Interviewer: The target is a DUF5063 domain-containing protein from Methylococcus.

Target sequence: MKGCATSSVATSTSSPAQFAKIAEKFCRLVEGFARYEPQDWLALIARELGPLETAVRELAGRAGIGDYSMLADIEQRHRMYVELKTFLDGMDDYWTEADLEAGDGVMTGSLSDNVTEIYFALKRGLAHWNKGPAEAGAAVGEWLSGFEVNWGYHLANLRSQLKHKATLH

Starting minibinder: MTKIEKALKEIYKAVKKRQAFQAISVAIKELGLPLDKVFKIFSDVYDAKDPNPEKEIVKRLKKLKNS

Predicted starting complex, target first:
Amino acid sequence: MKGCATSSVATSTSSPAQFAKIAEKFCRLVEGFARYEPQDWLALIARELGPLETAVRELAGRAGIGDYSMLADIEQRHRMYVELKTFLDGMDDYWTEADLEAGDGVMTGSLSDNVTEIYFALKRGLAHWNKGPAEAGAAVGEWLSGFEVNWGYHLANLRSQLKHKATLH
Amino acid sequence: MTKIEKALKEIYKAVKKRQAFQAISVAIKELGLPLDKVFKIFSDVYDAKDPNPEKEIVKRLKKLKNS
Repeated sequence: MKGCATSSVATSTSSPAQFAKIAEKFCRLVEGFARYEPQDWLALIARELGPLETAVRELAGRAGIGDYSMLADIEQRHRMYVELKTFLDGMDDYWTEADLEAGDGVMTGSLSDNVTEIYFALKRGLAHWNKGPAEAGAAVGEWLSGFEVNWGYHLANLRSQLKHKATLH
Repeated sequence: MTKIEKALKEIYKAVKKRQAFQAISVAIKELGLPLDKVFKIFSDVYDAKDPNPEKEIVKRLKKLKNS
């Protein structure tokens, strides 16, 4: 039985394939939002955030390779934001800590913005991943660079807000 | 606070917290600015990697509103 070394390395906890699988699951859940009631969808989203964070941190330890573009495909991203915001309705907006500290009555938190930012970061890396093994380095670089610069921040905020929401019910 | 002042403050705060699409939506909806020009302002500032995108975006949106 000799192919095991490659399989063992490929399926290890540092495997890009494991991250891609978790990222695909998250992206399908986001794309399929209309099949759910908003509260049920948020519960499903919340369940995916821990595994996603664990998987990206297991990729950590390599310097980012790509130059992450925060607003690439700005029209597509804005359209998704609008769709998710409409879907979440009154559940979308929240008070950030900075809003509460300012005391000015201006609320700037948005669950749909957080989800949109994560979704497109994952999809951009998946676009590389799905071209085959030669693009795997670019996919990992995209995910890690984006996590450090942008979508990691959104992941943390989304986790905090959905945990907070769960404890209020 | 006036309606415009509130919108600009919301944009400033949202950009500072990296909630870019909320800020874009406020600029279009509350300031009544054309979508294509708002997208260009945001893209230009982020592509330039401005260290204070919230200040630069608000500055450019004010200029657009007054033009």

Every structure and binding outcome here is predicted by modelling, not measured.

The first step is Ser43Gln, in binder helix 3, where serine only grazes target Leu71 and Ile74. Is the variant at least as good as the start?

Designer: Yes, it is predicted to match it. Gln43 rests against target Leu71 and hydrogen bonds to its backbone, but binder Lys17 loses its salt bridge to target Asp99, perhaps offsetting the gain. The start remains the parent sequence, the best design so far.

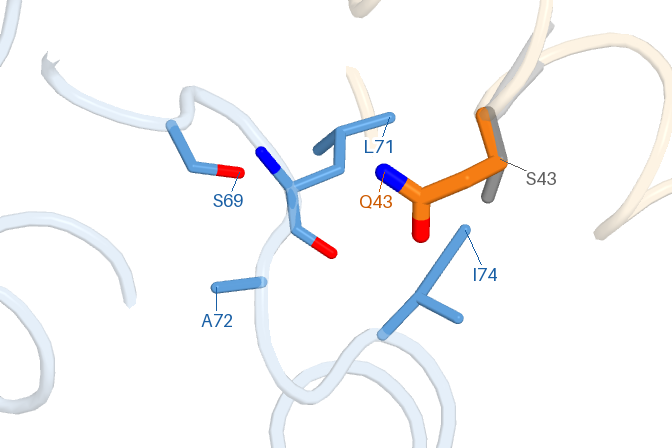
Ser43Gln, with the old side chain gray, the new one orange, and target Ser69, Leu71, Ala72 and Ile74 blue. The close-ups each come from a single predicted structure, whose polar contacts are dashed; the text counts only contacts that most of the models share.

Interviewer: Suppose Lys49Glu replaces the loop lysine that forms a salt bridge with target Asp67. Is this a poorer binder?

Designer: Yes, a far poorer one in the model. Glu49 holds no steady contact, and binder Lys6 and Lys9 lose packing. Facing an aspartate with another acid probably turns attraction into repulsion.

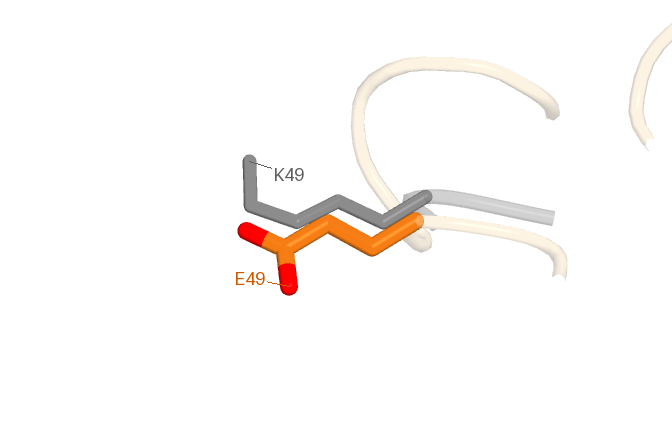
Lys49Glu, with the old binder laid onto the new pose and no target residue near enough to draw.

Interviewer: In helix 1, Glu10 leans on target Val106. Is Glu10Asp bad news for binding?

Designer: It is predicted to be bad news. Asp10 loses that contact, and binder Lys6, Lys9 and Lys13 each lose one with the same target loop, although binder Phe42 gains target Leu71. The charge is unchanged, so shorter reach is the likely cause.

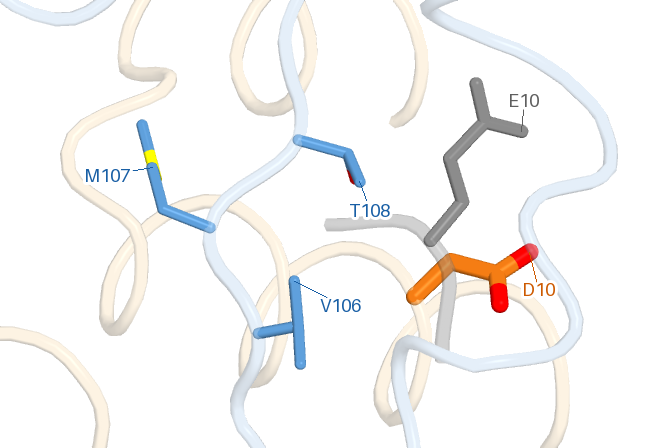
Glu10Asp beside target Val106, Met107 and Thr108.

Interviewer: Next is Gln19His/Phe42Ala. Loop residue Gln19 touches target Asp113 and hydrogen bonds to Asn114 and the Ser110 backbone. Phe42, in binder helix 3, brushes target Leu71 and Ile74. Does this at least equal the parent sequence?

Designer: No, the prediction falls far short, with no reliable placement of the binder. Histidine may disrupt the hydrogen bonds, or alanine may hollow out the binder's core; this pair cannot separate the two.

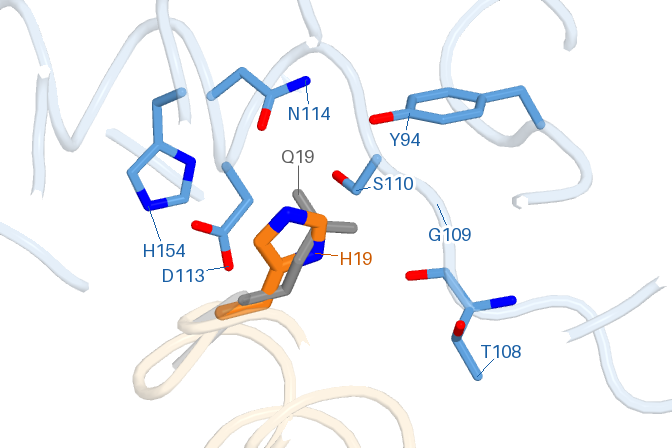
Gln19His laid onto the earlier pose, near target Ser110, Asp113 and Asn114.

Interviewer: Take Lys9His/Phe39Arg. Lys9 in helix 1 pairs with target Asp104, and Phe39 in helix 3 lies on target Ile74, Glu75 and His78. Does the binder become poorer?

Designer: Far poorer, by prediction, and its pose is too uncertain to read contacts from. Giving up a salt bridge could hurt, as could replacing an aromatic ring with a charge.

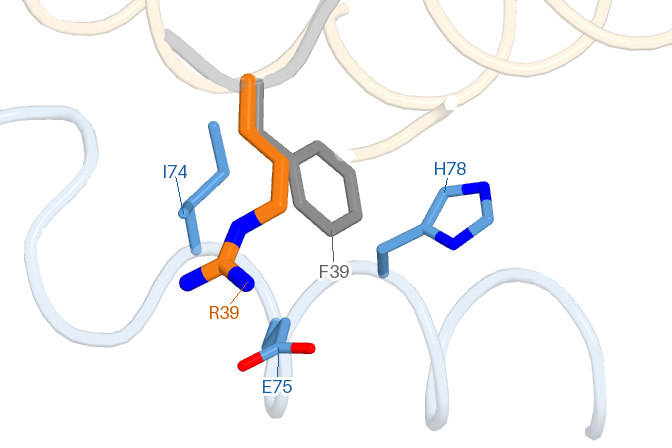
Phe39Arg laid onto the earlier pose, near target Ile74, Glu75 and His78.

Interviewer: Phe21 in helix 2 nestles among target Leu71, Arg77, His78, Tyr81, Thr116 and Glu117, its backbone bonded to Asp113. Tyr46 in helix 3 covers target Met70 and Leu71. Is Phe21Ser/Tyr46Arg bad news?

Designer: Very bad news for predicted binding. No trustworthy pose emerges. Losing two aromatic rings presumably removes much of the nonpolar packing, though neither mutation can be blamed alone.

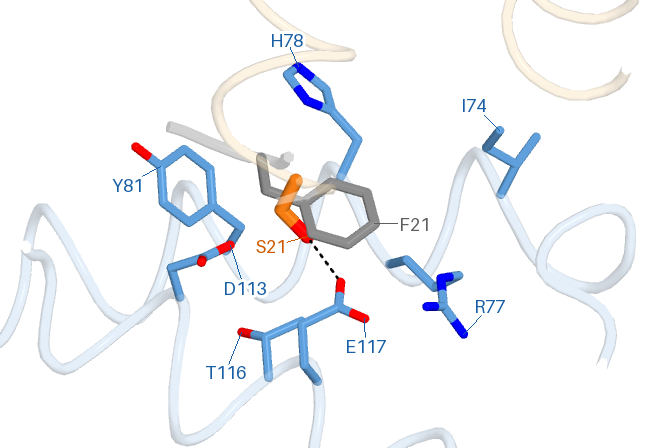
Phe21Ser among target Arg77, His78, Tyr81, Thr116 and Glu117.

Interviewer: Ala14, in helix 1, just reaches target Thr108. Does Ala14Ile hold level with the parent sequence?

Designer: No, it is computed to fall far short. Ile14 presses on Thr108, but binder Lys6, Lys9 and Lys13 lose contacts with target Asp104 or Val106. The added bulk may wedge the helix away from that loop.

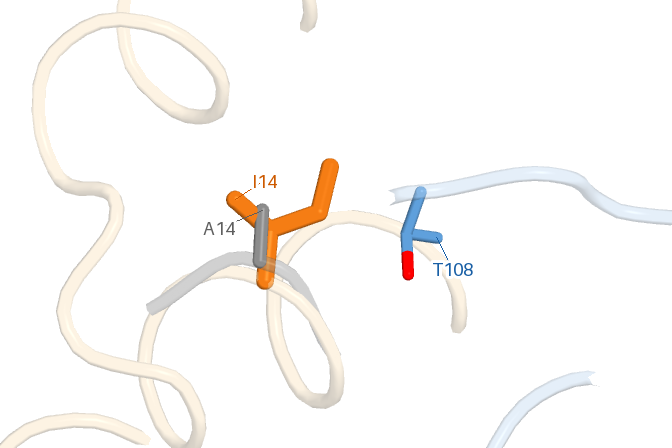
Ala14Ile beside target Thr108.

Interviewer: Suppose Glu10Lys/Ser43Gln is present, changing the glutamate on target Val106 and the serine near target Leu71 and Ile74. Is the binder poorer?

Designer: No, it is predicted to be better, and becomes the parent sequence. Lys10 keeps Val106 and hydrogen bonds to the target Met107 backbone, while Gln43 again engages Leu71. Since Ser43Gln alone is neutral, Lys10 probably makes the difference, alone or with it. A long, positive side chain should suit this acidic region.

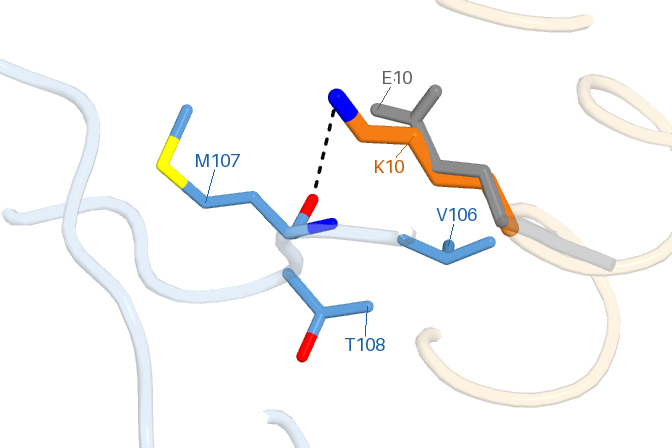
Glu10Lys beside target Val106, Met107 and Thr108.

Interviewer: Ala20 begins helix 2, lightly touching target Leu71 and Asp113. Is Ala20Pro bad news?

Designer: Yes, very bad in the model. Pro20 meets target Met70 and Leu71, but binder Phe21 loses its backbone hydrogen bond to Asp113. Proline, rigid and lacking an amide hydrogen, probably spoils how the helix end meets that aspartate.

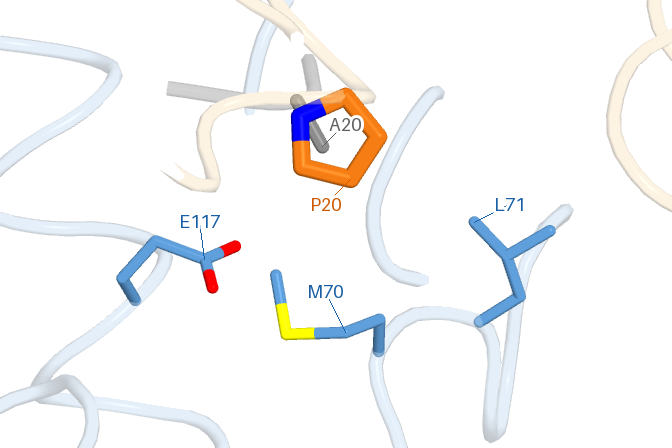
Ala20Pro near target Met70, Leu71 and Glu117.

Interviewer: Now Lys13Glu/Phe39Tyr. Lys13 in helix 1 forms salt bridges with target Asp99 and Asp104, bonds to the Val106 backbone and touches Thr108. Binder Phe39 lies on target Ile74, Glu75 and His78. Is this at least as good?

Designer: No, predicted binding falls short. Tyr39 adds a hydrogen bond to His78, but Glu13 retains only Thr108. I suspect that placing an acid beside two aspartates costs more than the tyrosine might offer.

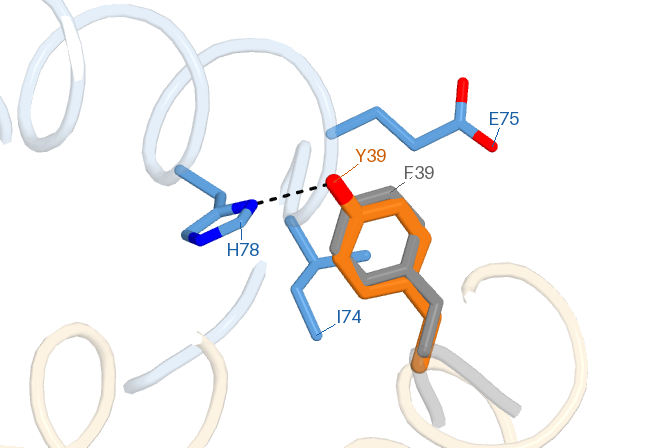
Phe39Tyr beside target Ile74, Glu75 and His78.

Interviewer: Suppose Gln19His comes alone. In this parent sequence, that loop glutamine rests on target Asp113. Is the binder poorer?

Designer: Yes, the model makes it poorer. His19 keeps Asp113 and adds target Gly109, so the contacts don't explain the decline.

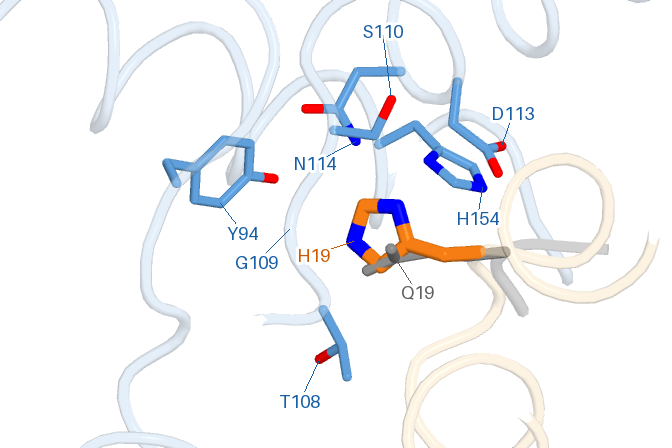
Gln19His near target Gly109, Ser110, Asp113 and Asn114.

Interviewer: Gln22 in helix 2 sits against target Thr108 and Ser110, its backbone bonded to Asp113. Binder Phe42 skims target Leu71 and Ile74. Is Gln22Ser/Phe42Tyr bad news?

Designer: It is predicted to be very bad news. Ser22 keeps only the backbone bond, Tyr42 hardly reaches Leu71, and binder Lys10 and Phe21 each lose a contact. Serine may be too short, though the tyrosine hydroxyl could also disturb the binder's own packing.

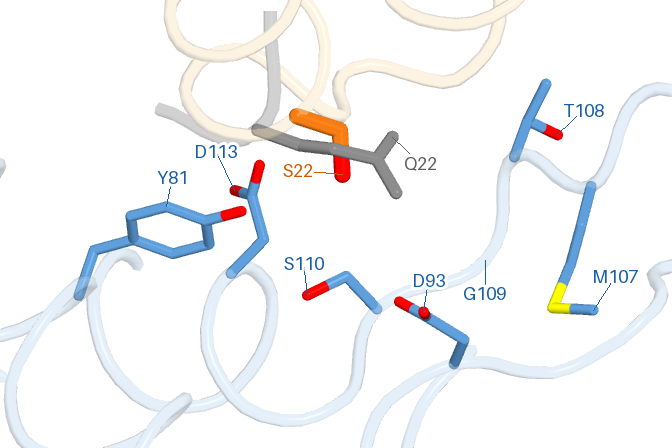
Gln22Ser near target Tyr81, Thr108, Ser110 and Asp113.

Interviewer: Loop residue Arg18 lies against target Tyr153, hydrogen bonds to the Val149 backbone, and uses its own backbone to bond to His154. Does Arg18Gln measure up to the parent sequence?

Designer: Yes, and it is predicted to surpass it, so it is carried forward. Gln18 preserves those contacts and adds a hydrogen bond to target Asn150. An amide, able both to donate and to accept, seems to fit this polar site better.

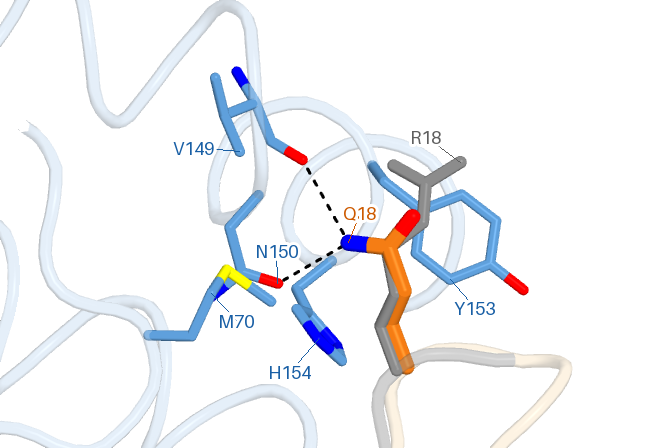
Arg18Gln near target Val149, Asn150, Tyr153 and His154.

Interviewer: Consider Lys29Glu/Phe39Tyr. Lys29 in helix 2 has no lasting target contact, and Phe39 still covers target Ile74, Glu75 and His78. Does the binder get poorer?

Designer: No, better in the model, giving a new parent sequence. Tyr39 keeps the packing, and both it and binder Ser25 hydrogen bond to His78, with Ser25 leaving target Tyr81. Those bonds plausibly help, but Glu29, though making no steady contact, could contribute through charge.

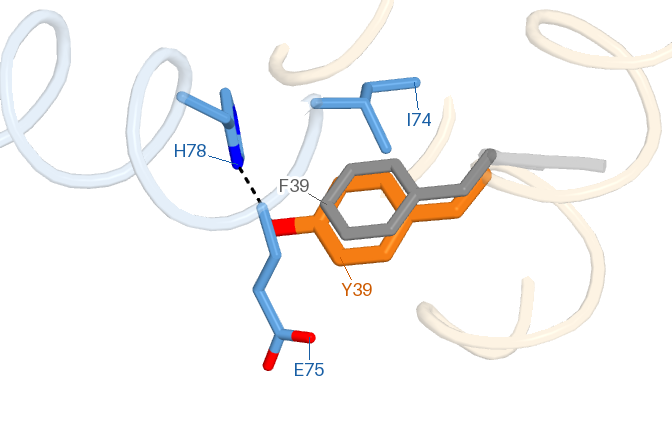
Phe39Tyr with target Ile74, Glu75 and His78.

Interviewer: Lys17 in helix 1 hydrogen bonds to target Thr96 and Thr108 and pairs with Asp99. Is Lys17Asn bad news?

Designer: Neither good nor bad, by prediction, so lysine stays. Asn17 gives up those contacts, while its backbone bonds to target Tyr153. Either that compensates, or the lysine's contacts are worth little.

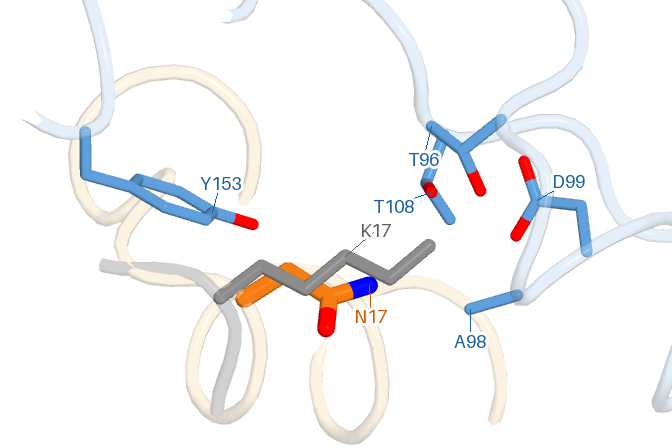
Lys17Asn near target Thr96, Asp99, Thr108 and Tyr153.

Interviewer: Lys13Arg changes the lysine that bridges target Asp99 and Asp104 and touches Val106 and Thr108. Is it at least as good?

Designer: Yes, it is a computed match, and the parent sequence stands. Arg13 makes the same contacts, although binder Lys9, Lys10 and Lys17 each lose one. Positive charge on a long side chain appears to be what counts.

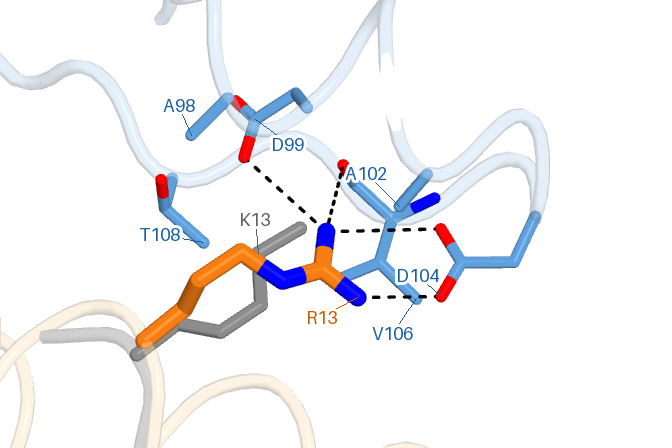
Lys13Arg among target Asp99, Asp104, Val106 and Thr108.

Interviewer: Suppose helix 3 carries Tyr39Lys/Gln43Leu. Tyr39 covers target Ile74 and Glu75 and bonds to His78, while binder Gln43 touches target Leu71. Is that a poorer binder?

Designer: Yes, it is expected to be far poorer. Lys39 gains a salt bridge to Glu75 but loses His78. Leu43 keeps Leu71, which binder Phe21 no longer touches. Losing the ring against His78 is a plausible cause, though the leucine may share responsibility.

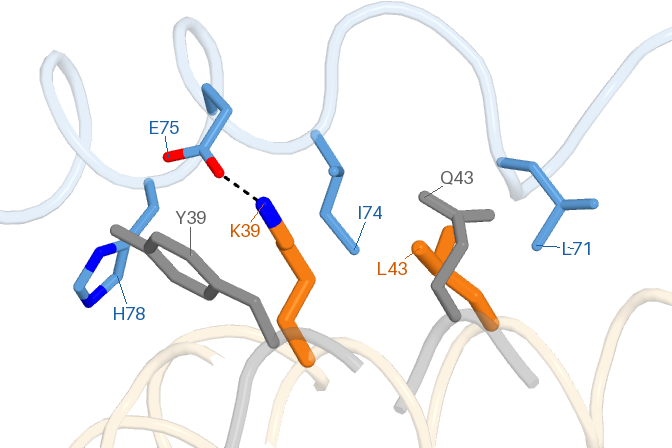
Tyr39Lys/Gln43Leu beside target Leu71, Ile74, Glu75 and His78.

Interviewer: Ala14 in helix 1 now has no steady target partner. Is Ala14Gln bad news?

Designer: Yes, for predicted binding it is. Gln14 reaches target Thr108, but binder Gln22 loses its packing there, and binder Lys10 loses its bond to target Met107. As with isoleucine, a larger residue seems to crowd its neighbours.

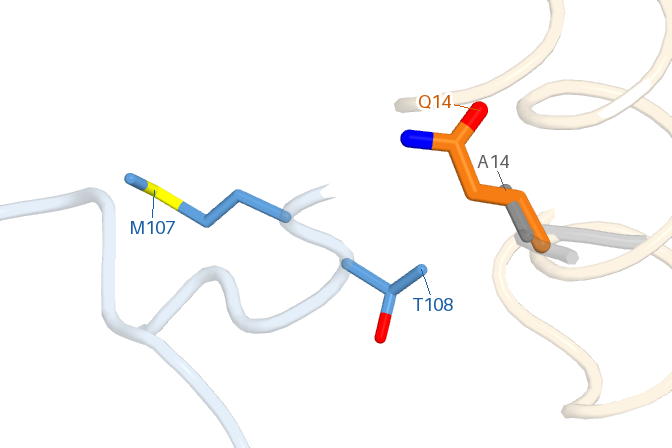
Ala14Gln beside target Met107 and Thr108.

Interviewer: Gln18Arg/Tyr39Phe restores two starting residues. Gln18 now touches target Met70 and bonds to Val149, Asn150 and His154, while binder Tyr39 bonds to target His78. Does this at least match the parent sequence?

Designer: No, it falls short in the model. Arg18 trades Met70 and Asn150 for target Tyr153, and Phe39 keeps its packing without the hydrogen bond. The missing polar bonds probably matter, though this step doesn't apportion the loss.

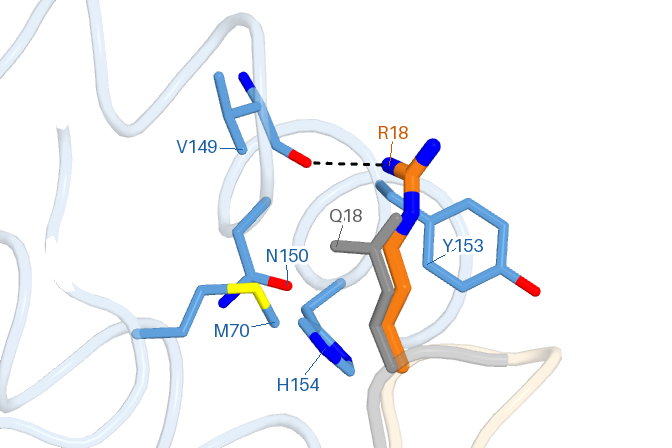
Gln18Arg near target Met70, Val149, Asn150, Tyr153 and His154.

Interviewer: Which design comes out best?

Designer: The one carrying Glu10Lys/Arg18Gln/Lys29Glu/Phe39Tyr/Ser43Gln. It is predicted to bind far better than the start, with a confidently modelled interface.

Final sequence: MTKIEKALKKIYKAVKKQQAFQAISVAIEELGLPLDKVYKIFQDVYDAKDPNPEKEIVKRLKKLKNS

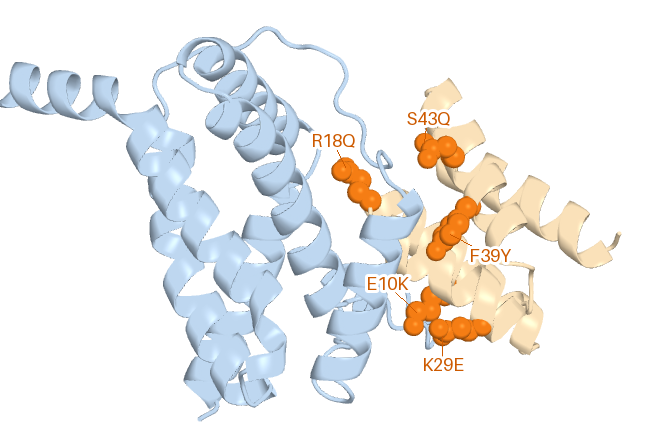
The final complex, with the target pale blue, the binder pale orange and side chains that differ from the start as orange spheres.

Interviewer: What does this target want from a binder?

Designer: The predictions favor long, positive side chains on helix 1, facing the target stretch from Asp99 to Thr108: lysine at binder position 10, and lysine or arginine at 13. Position 17 tolerates asparagine, while 14 does best as a small alanine. In the binder's loops, they favor glutamine at 18 and 19, and Lys49 opposite target Asp67.

At the centre, binder Phe21 fills the site around target His78 and Tyr81, and the backbones of binder Phe21 and Gln22 bond to target Asp113. On helix 3, the best model sets Tyr39 against target His78 and Tyr46 against target Met70 and Leu71. Support for these four binder residues comes from their contacts and from paired mutations, so their individual worth is less certain.

The predictions disfavor acids facing the target's aspartates, a shortened side chain at 10, bulk at 14, histidine at 19, proline at 20 and variants that remove the interface aromatics. A new contact is no guarantee of a better prediction, especially when it costs the neighbours theirs.